The target was a transmembrane protein from Mycobacteriaceae.

Target sequence: MNATTPSSPGGLPTRSEIENWDTSDLDNAATRWRVLAAGSEELFAQHRHNITAAGGTAWAGDARDAAIDRVTADMGVVRNQGDIQREAANIAEDGSRDIQAAKRDVLNAIADAEADGFRVGEDLSVTDTRRADLSTMAKRHTARQEHAEDIRWNAERLLQADAYLGERLQAKADELEGVRFAEDGT

Starting binder sequence: QSVAEIIDEVLDILFKGNVSPIIFKLPKKISLISVKFYIEVYLKVLGPDNENYEEAKKELEELYEELVEYLDAVENGDDDDVKKIKKKRKKKK

A model of the two together, with the target as the first chain:
Amino acid sequence: MNATTPSSPGGLPTRSEIENWDTSDLDNAATRWRVLAAGSEELFAQHRHNITAAGGTAWAGDARDAAIDRVTADMGVVRNQGDIQREAANIAEDGSRDIQAAKRDVLNAIADAEADGFRVGEDLSVTDTRRADLSTMAKRHTARQEHAEDIRWNAERLLQADAYLGERLQAKADELEGVRFAEDGT
Amino acid sequence: QSVAEIIDEVLDILFKGNVSPIIFKLPKKISLISVKFYIEVYLKVLGPDNENYEEAKKELEELYEELVEYLDAVENGDDDDVKKIKKKRKKKK
Repeated sequence: MNATTPSSPGGLPTRSEIENWDTSDLDNAATRWRVLAAGSEELFAQHRHNITAAGGTAWAGDARDAAIDRVTADMGVVRNQGDIQREAANIAEDGSRDIQAAKRDVLNAIADAEADGFRVGEDLSVTDTRRADLSTMAKRHTARQEHAEDIRWNAERLLQADAYLGERLQAKADELEGVRFAEDGT
Repeated sequence: QSVAEIIDEVLDILFKGNVSPIIFKLPKKISLISVKFYIEVYLKVLGPDNENYEEAKKELEELYEELVEYLDAVENGDDDDVKKIKKKRKKKK
């Protein structure tokens, strides 16, 4: 089940929700996650350099080797965190593009119905605005149903793109919650 | 460049307008985890023996809570609170 609940009956988003569906904050989030990943990695790379280059003591043998091993392991954790953050950023950008494409398809289906003389409501219902005599009534009924099916199919595809993005981001969130420095808290 | 400046730049980049209500909670969660990890790295690099460690930790924890408040306000669609929080942050600079 996706993390977003549609407002209209039948589980679909309303027309206004679709028209206002904005993914720019997903793109901004992706940028931020990359910046944070690089920042953490740069801070720790300098830290590791400072520790391995420290020459002001008579460090020898096991104590120095242990400190270097610790810093090297910690750098692995920082890199792993950054990799997951960049993966999440790629997922967010791909999801933003997919959602915007599906949004355009819904809006185009609505526009097609309106160009054919139908009105499309907030609940994505399709109603004929034209008077028809008996000779055209069946054709208009069929056209209304085809427009309604097209709109619903595209609105469902939009929800699927949203749910898929949510599933992929949830998986990355779970991975991030598992990242730990060795001997954290000792 | 200070950690506070980096977090402020991230805050400015990420949430400049209204956030879509349909897929916000997971980007919010990932963002909070990522900032908290960055703070943890900064404090680990600074080291608990540094004379500025306790002050830096306090300031970064306060900044983190301010970020939580901001993202909660954005999630709830409280545009006035979002503007107020941004205004407070700019005054501290």

All structures were predicted, and every effect on binding was estimated from the modelled interfaces rather than measured.

## Trial 1: L14Q/S31L

In the starting binder, loop residue L14 grazed target D25, N28 and R32, while S31 in helix 2 hydrogen-bonded to target W33. With L14Q/S31L, the binder's predicted hold on the target tightened, and this variant became the current lead.

Q14 remained peripheral, and L31 rested against target W33 without the hydrogen bond. Nonpolar contact with the indole ring may have helped, but neither replacement was tested alone.

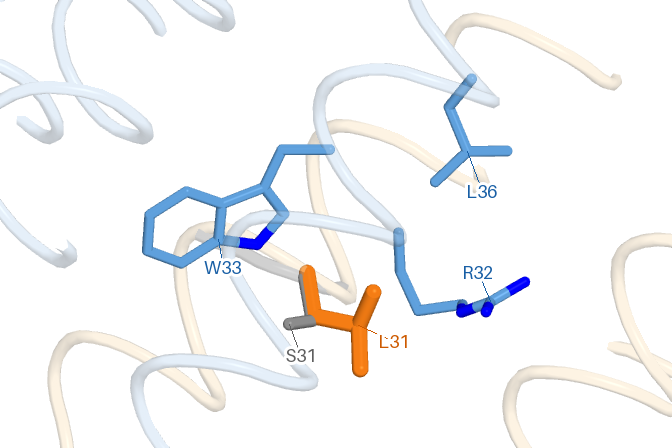
S31L is shown with target R32, W33 and L36, with the old side chain in gray, the new one in orange and target residues in blue. Throughout, dashed lines are the polar contacts of just the one model drawn; the text follows the consensus of the predictions, so the two can differ.

## Trial 2: N18S/K29N/F37Y

Binder loop residue N18 lightly touched the target's N-terminus and W21. In helix 2, K29 formed a salt bridge with target E177, and F37 sat among target S40, V77, V78, Q81 and F181. The prediction was that N18S/K29N/F37Y greatly weakened binding, and the current lead was retained.

The variant could not be placed reliably on the target, so its contacts were unknown. Removing the charge at position 29 or pushing a hydroxyl into the largely nonpolar site around position 37 could have contributed.

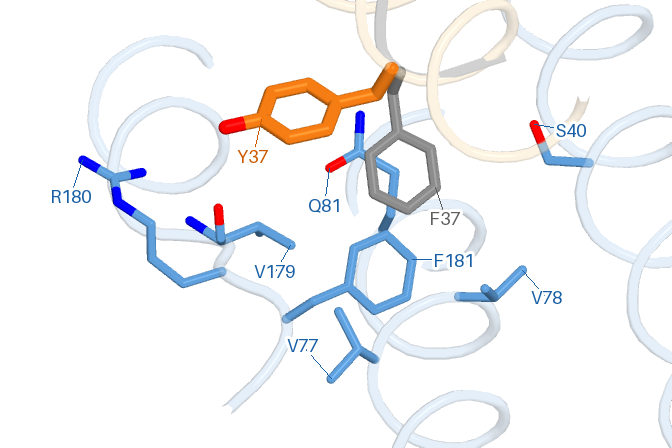
F37Y is overlaid on the earlier design's pose, among target S40, V77, V78, Q81 and F181.

## Trial 3: F15W

F15, in the binder loop, lay against target D25. Scoring F15W suggested better predicted binding, and the replacement was carried forward.

W15 still met target D25 and also reached N28 and A29, while neighbouring binder K16 gained contact with D25. The larger ring probably helped by covering more of this target helix.

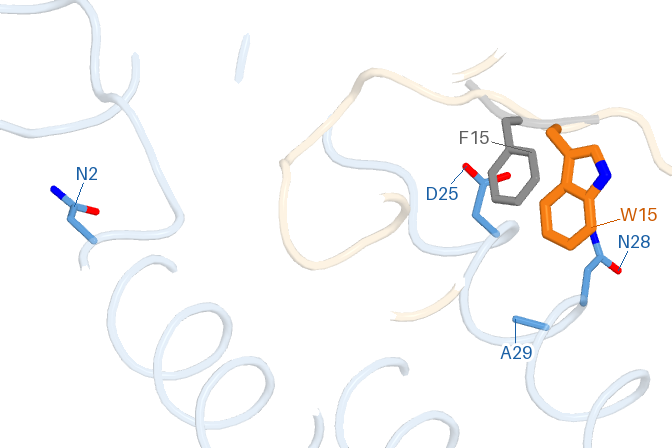
F15W is shown beside target D25, N28 and A29.

## Trial 4: V19H

Binder loop residue V19 contacted target W21 and D22. With V19H, the modelled hold on the target was essentially unchanged, and the current lead stood.

H19 kept only target W21. Binder K16 gained a salt bridge to target D22 but lost contact with D25, one of several nearby gains and losses that may have cancelled.

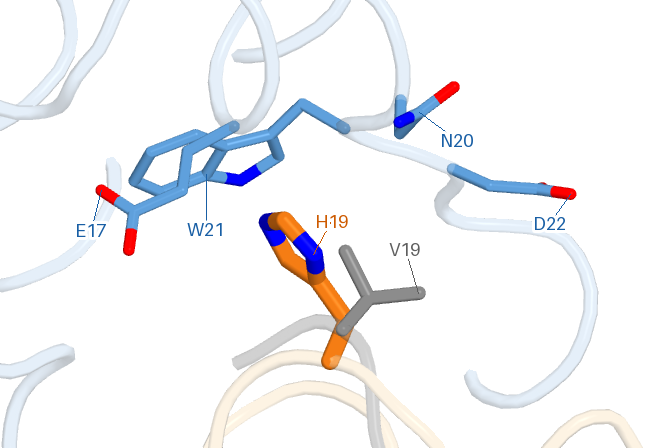
V19H is shown near target N20, W21 and D22.

## Trial 5: P27I/L31T/Y38L

In binder helix 2, P27 touched target W33 and L169, L31 touched W33, and Y38 lay across L36, G39, S40 and L43. P27I/L31T/Y38L was predicted to strengthen binding, and all three replacements entered the current lead.

I27 kept target W33 and exchanged L169 for D25, L26 and A29. T31 restored the hydrogen bond to target W33, and L38 kept the tyrosine's partners except L43. Isoleucine offered broader packing and, unlike proline, a backbone amide able to donate a hydrogen bond. Either might have helped, although the gain could not be assigned to one replacement.

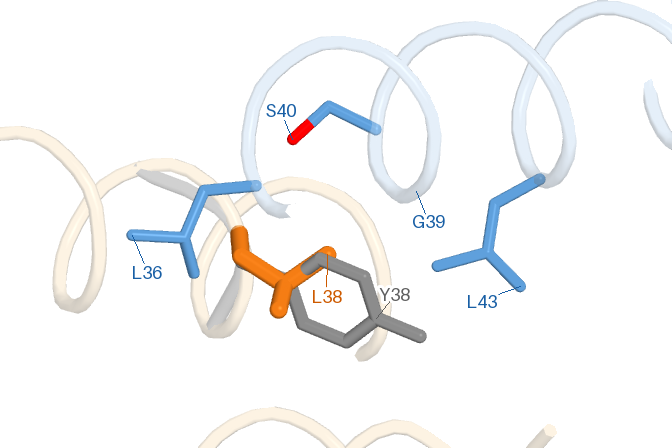
Y38L is shown against target L36, G39, S40 and L43.

## Trial 6: T31E/F37L

In binder helix 2, T31 hydrogen-bonded to target W33, and F37 occupied the site lined by target S40, V77, V78, Q81 and F181. Scoring T31E/F37L pointed to poorer predicted binding, and the pair was dropped.

E31 kept the hydrogen bond and formed a salt bridge with target R32, while binder E9 lost its own bridge to that arginine. L37 reached only target Q81. Underfilling of the phenylalanine site was the likeliest cause, though competition for R32 could not be excluded.

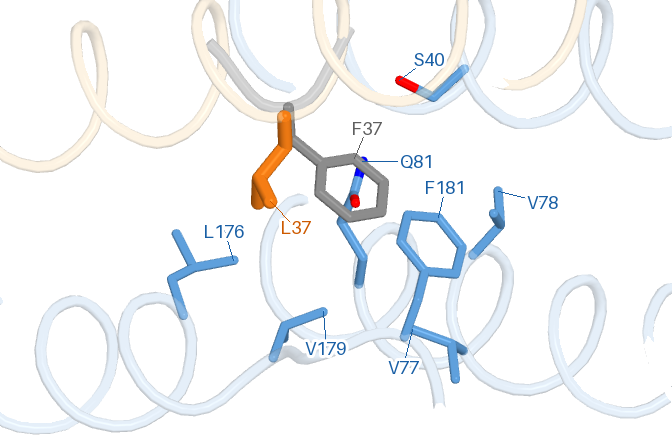
F37L is shown among target S40, V77, V78, Q81 and F181.

## Trial 7: V19L

In the current lead, loop residue V19 rested on target L26. With V19L, the computed hold on the target stayed about the same, so valine was kept.

L19 only brushed target W21, and binder N18 lost its backbone hydrogen bond to target D22. These loop contacts apparently contributed little.

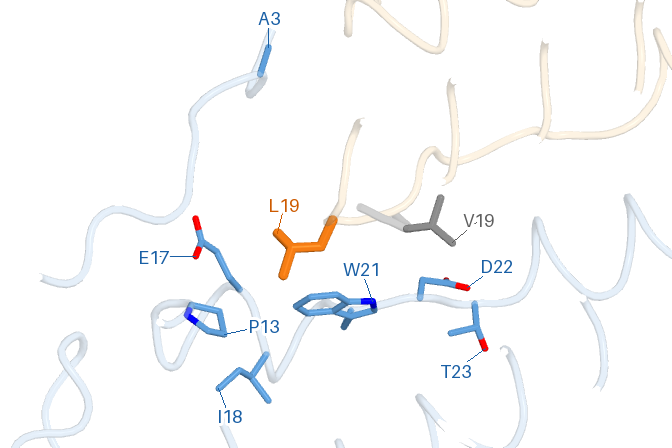
V19L is shown near target W21, D22 and T23.

## Trial 8: I23T

I23, early in binder helix 2, packed against target L26 and L165. I23T was expected to leave binding much as it was, and it was not adopted.

T23 kept target L26, lost L165 and hydrogen-bonded to D162. The new polar contact may have offset the lost packing, or the position may simply have mattered little.

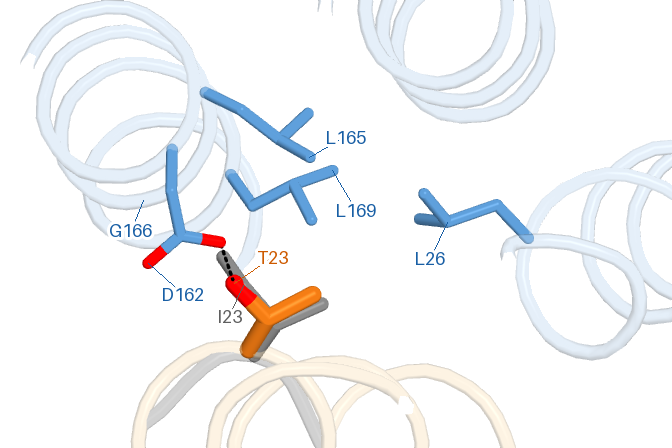
I23T is shown with target L26, D162 and L165.

## Trial 9: I23A

The same binder isoleucine, in contact with target L26 and L165, was next shortened to alanine. Scoring I23A suggested unchanged predicted binding, and the current lead remained.

A23 made only glancing contact with target D162 and L165. Because alanine had no hydroxyl to compensate for the lost packing, this result favored the view that side chain 23 contributed little.

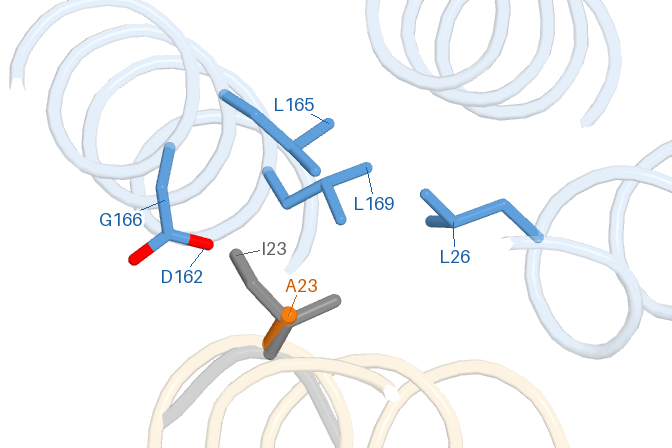
I23A is shown with target L26, D162 and L165.

## Trial 10: S34A

S34, midway along binder helix 2, touched target L36 and Q85 and hydrogen-bonded to the latter. With S34A, the predicted hold was about the same, and serine was retained.

A34 kept both neighbours without the hydrogen bond. That bond may have been worth little more than the bonds to water that it displaced.

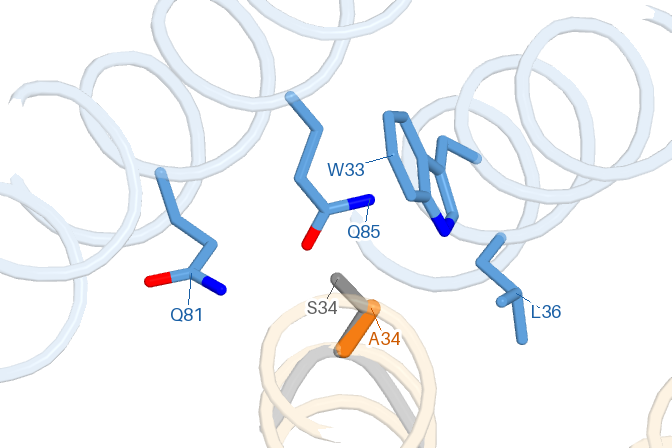
S34A is shown with target W33, L36, Q81 and Q85.

## Trial 11: I13T/I23T/K44L

Binder loop residue I13 contacted target N28 and R32. In helix 2, I23 touched target L26 and L165, while K44 lay on target F181 and formed a salt bridge with D74. The models indicated that I13T/I23T/K44L left binding roughly unchanged, and none of the three was kept.

T13 retained target N28, T23 hydrogen-bonded to target D162, and L44 retained only target F181. The salt bridge thus seemed dispensable, although a new contact between binder W15 and target R32 could have masked a loss.

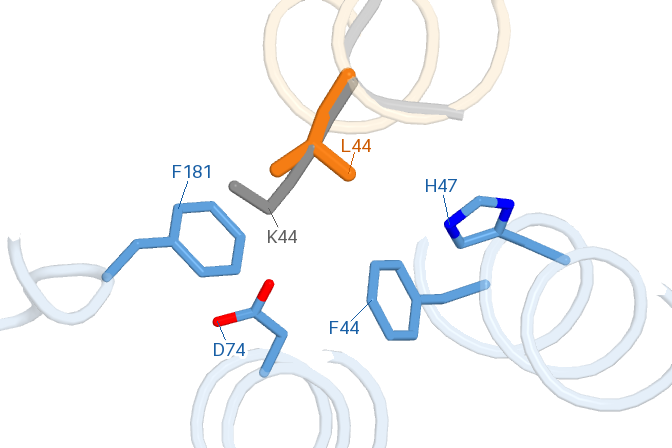
K44L is shown with target F44, H47, D74 and F181.

## Trial 12: V41Y/K44R

Late in binder helix 2, V41 touched target S40, L43 and F44, and K44 engaged target D74 and F181. Scoring V41Y/K44R suggested no real change in predicted binding, so the current lead stood.

Y41 lost target S40 but added D74, V78 and F181. R44 formed salt bridges with target D74, E183 and D184 while approaching the positively charged R70. That repulsion, together with packing lost by binder E40 and V45, may have offset the additions.

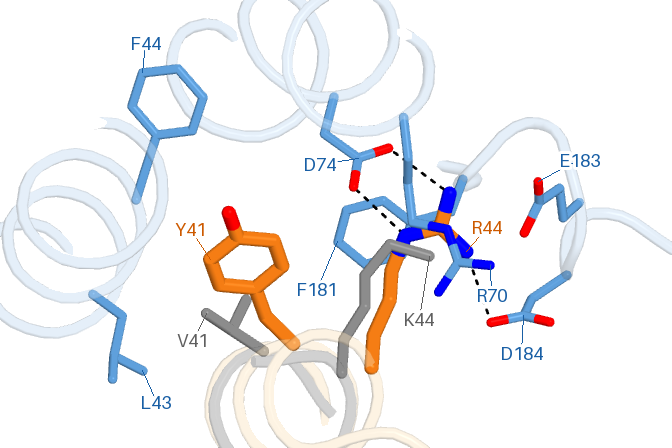
V41Y/K44R is shown with target L43, F44, R70, D74, F181, E183 and D184.

## Trial 13: E9D

E9, in binder helix 1, formed a salt bridge with target R32. With E9D, the modelled hold on the target was effectively unchanged, and glutamate stayed.

D9 made the same bridge, probably because the long, flexible arginine could accommodate a shorter acid.

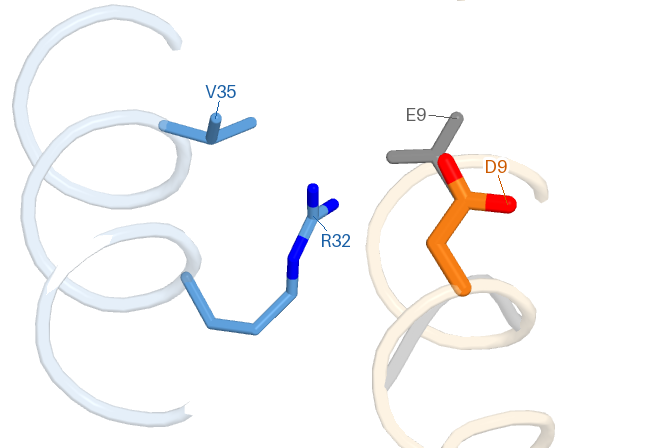
E9D is shown beside target R32 and V35.

## Trial 14: I33Q

I33, in binder helix 2, leaned on target L176. I33Q was predicted to leave binding about the same and was not carried forward.

Q33 still touched target L176 and added a hydrogen bond to the backbone of A173. Its methylene groups plausibly stood in for isoleucine, with no evident net benefit from the amide.

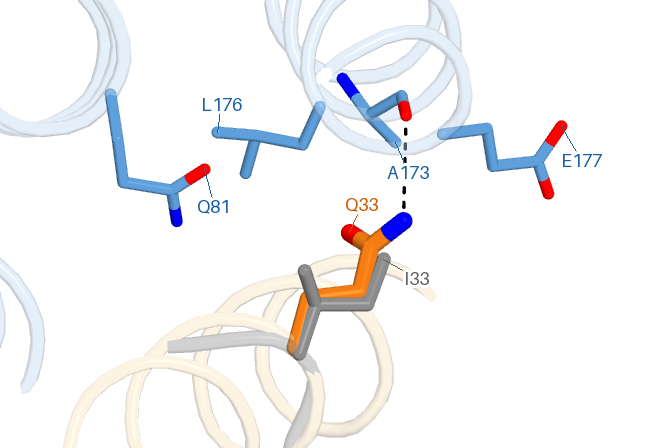
I33Q is shown with target A173, L176 and E177.

## Trial 15: E40M

E40, in binder helix 2, lay against target F181. Scoring E40M indicated similar predicted binding, and the current lead was kept.

M40 met the same ring, which suggested that this contact relied on the aliphatic part of the side chain more than on its charge.

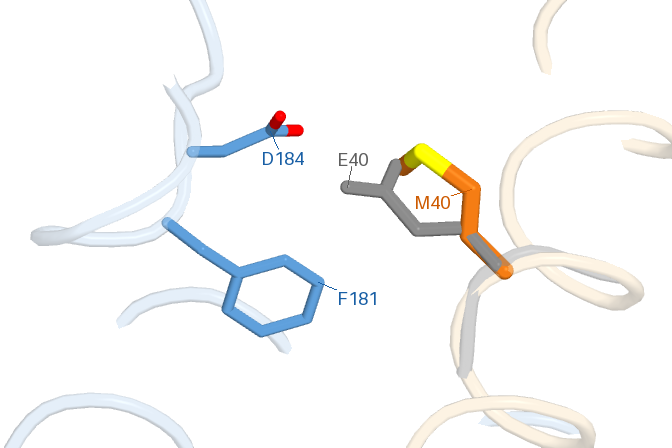
E40M is shown beside target F181 and D184.

## Trial 16: N18K

Binder loop residue N18 hydrogen-bonded to the backbone of target N20 and lay against D22, sharing a backbone-to-backbone hydrogen bond with it. With N18K, the computed hold was about the same, and asparagine was retained.

K18 lost the bond to target N20 but preserved both contacts with D22. The backbone pairing needed no particular side chain, which may explain the tolerance.

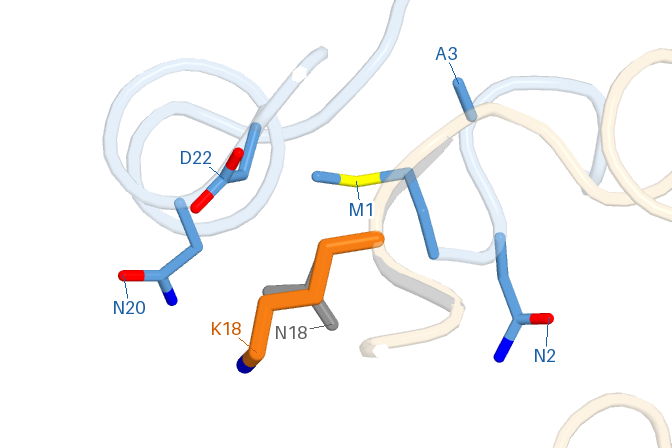
N18K is shown near target N2, N20 and D22.

## Trial 17: V45L

V45, in binder helix 2, contacted target F44 and H47. The prediction was that V45L left binding essentially unchanged, and it was set aside.

L45 shifted to target Q46 and H47, and binder V3 and L38 gained contact with target L43. Binder K44 lost its salt bridge to target D74 but gained a backbone hydrogen bond to H47. These exchanges appeared to balance.

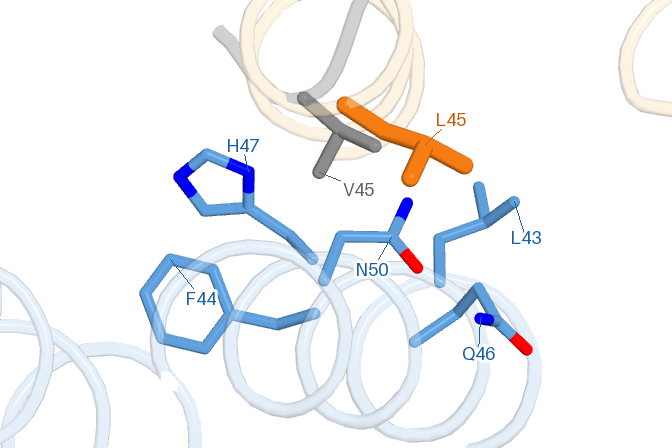
V45L is shown with target L43, F44, Q46 and H47.

## Trial 18: V19W/K29V/V45T

Binder loop residue V19 touched target L26. In helix 2, K29 contacted target A173 and paired with E177, and V45 touched target F44 and H47. Scoring V19W/K29V/V45T suggested about the same predicted binding, and the current lead remained.

W19 rested on target W21, T45 kept the valine's partners, and V29 lost the salt bridge and scarcely reached the target. Unless the other replacements compensated, that bridge was dispensable, making F37Y a stronger suspect than K29N in trial 2.

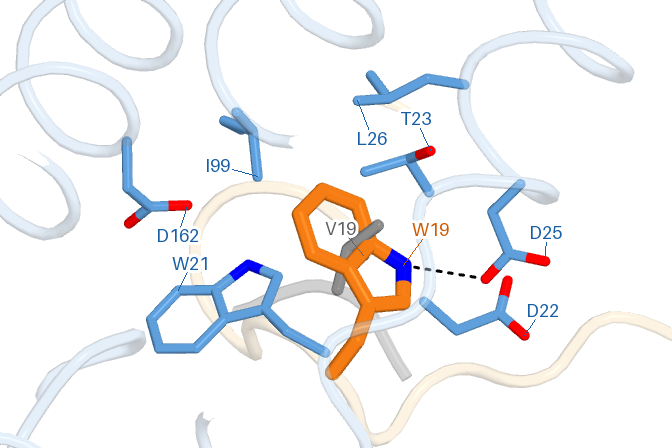
V19W is shown with target W21, D22, D25 and L26.

## The best design and what the predictions favored

The best design was the trial 5 variant, which differed from the start by L14Q/F15W/P27I/S31T/Y38L. Its predicted binding was far better than that of the starting binder, and its interface was modelled with confidence.

Final binder sequence: QSVAEIIDEVLDIQWKGNVSPIIFKLIKKITLISVKFLIEVYLKVLGPDNENYEEAKKELEELYEELVEYLDAVENGDDDDVKKIKKKRKKKK

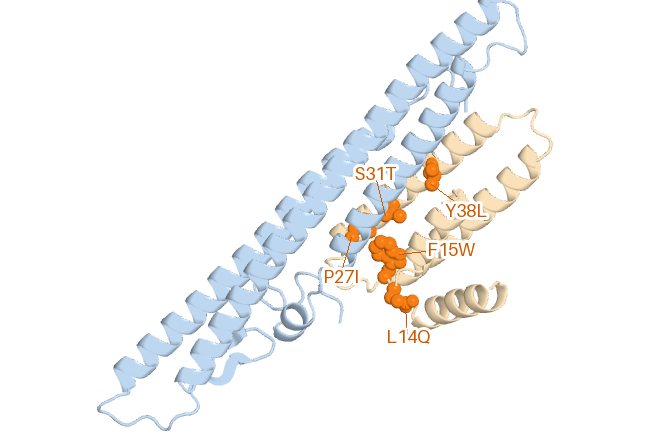
The final complex is shown with the target in pale blue, the binder in pale orange and the side chains that differ from the start as orange spheres.

The predictions favored a binder that laid a largely nonpolar face of helix 2 across the target's helices. Binder L26 and I30 covered the region around target L169, while V35, L38, V41, Y42 and V45 followed the target helix from L36 to H47. Of these, L26, I30, V35 and Y42 were never varied, so their roles rested on contacts alone. Phenylalanine appeared preferred at binder position 37, against target V77, V78 and F181. Both variants with weaker predicted binding had replaced it, though always alongside other changes.

Around target D25 to W33, the models favored large nonpolar side chains. Tryptophan at binder position 15 was the only gain traced to a single replacement. Isoleucine at 27, a threonine at 31 that hydrogen-bonded to target W33, and leucine at 38 were favored as a group.

Binder positions 9, 18, 19, 23, 33, 34, 40 and 45 tolerated the single replacements tried, and positions 13, 29, 41 and 44 tolerated replacement in some combinations. Extra hydrogen bonds or salt bridges from those replacements brought no predicted gain. Overall, the predictions favored keeping W15 and the nonpolar helical face, and avoiding a smaller or more polar side chain at position 37.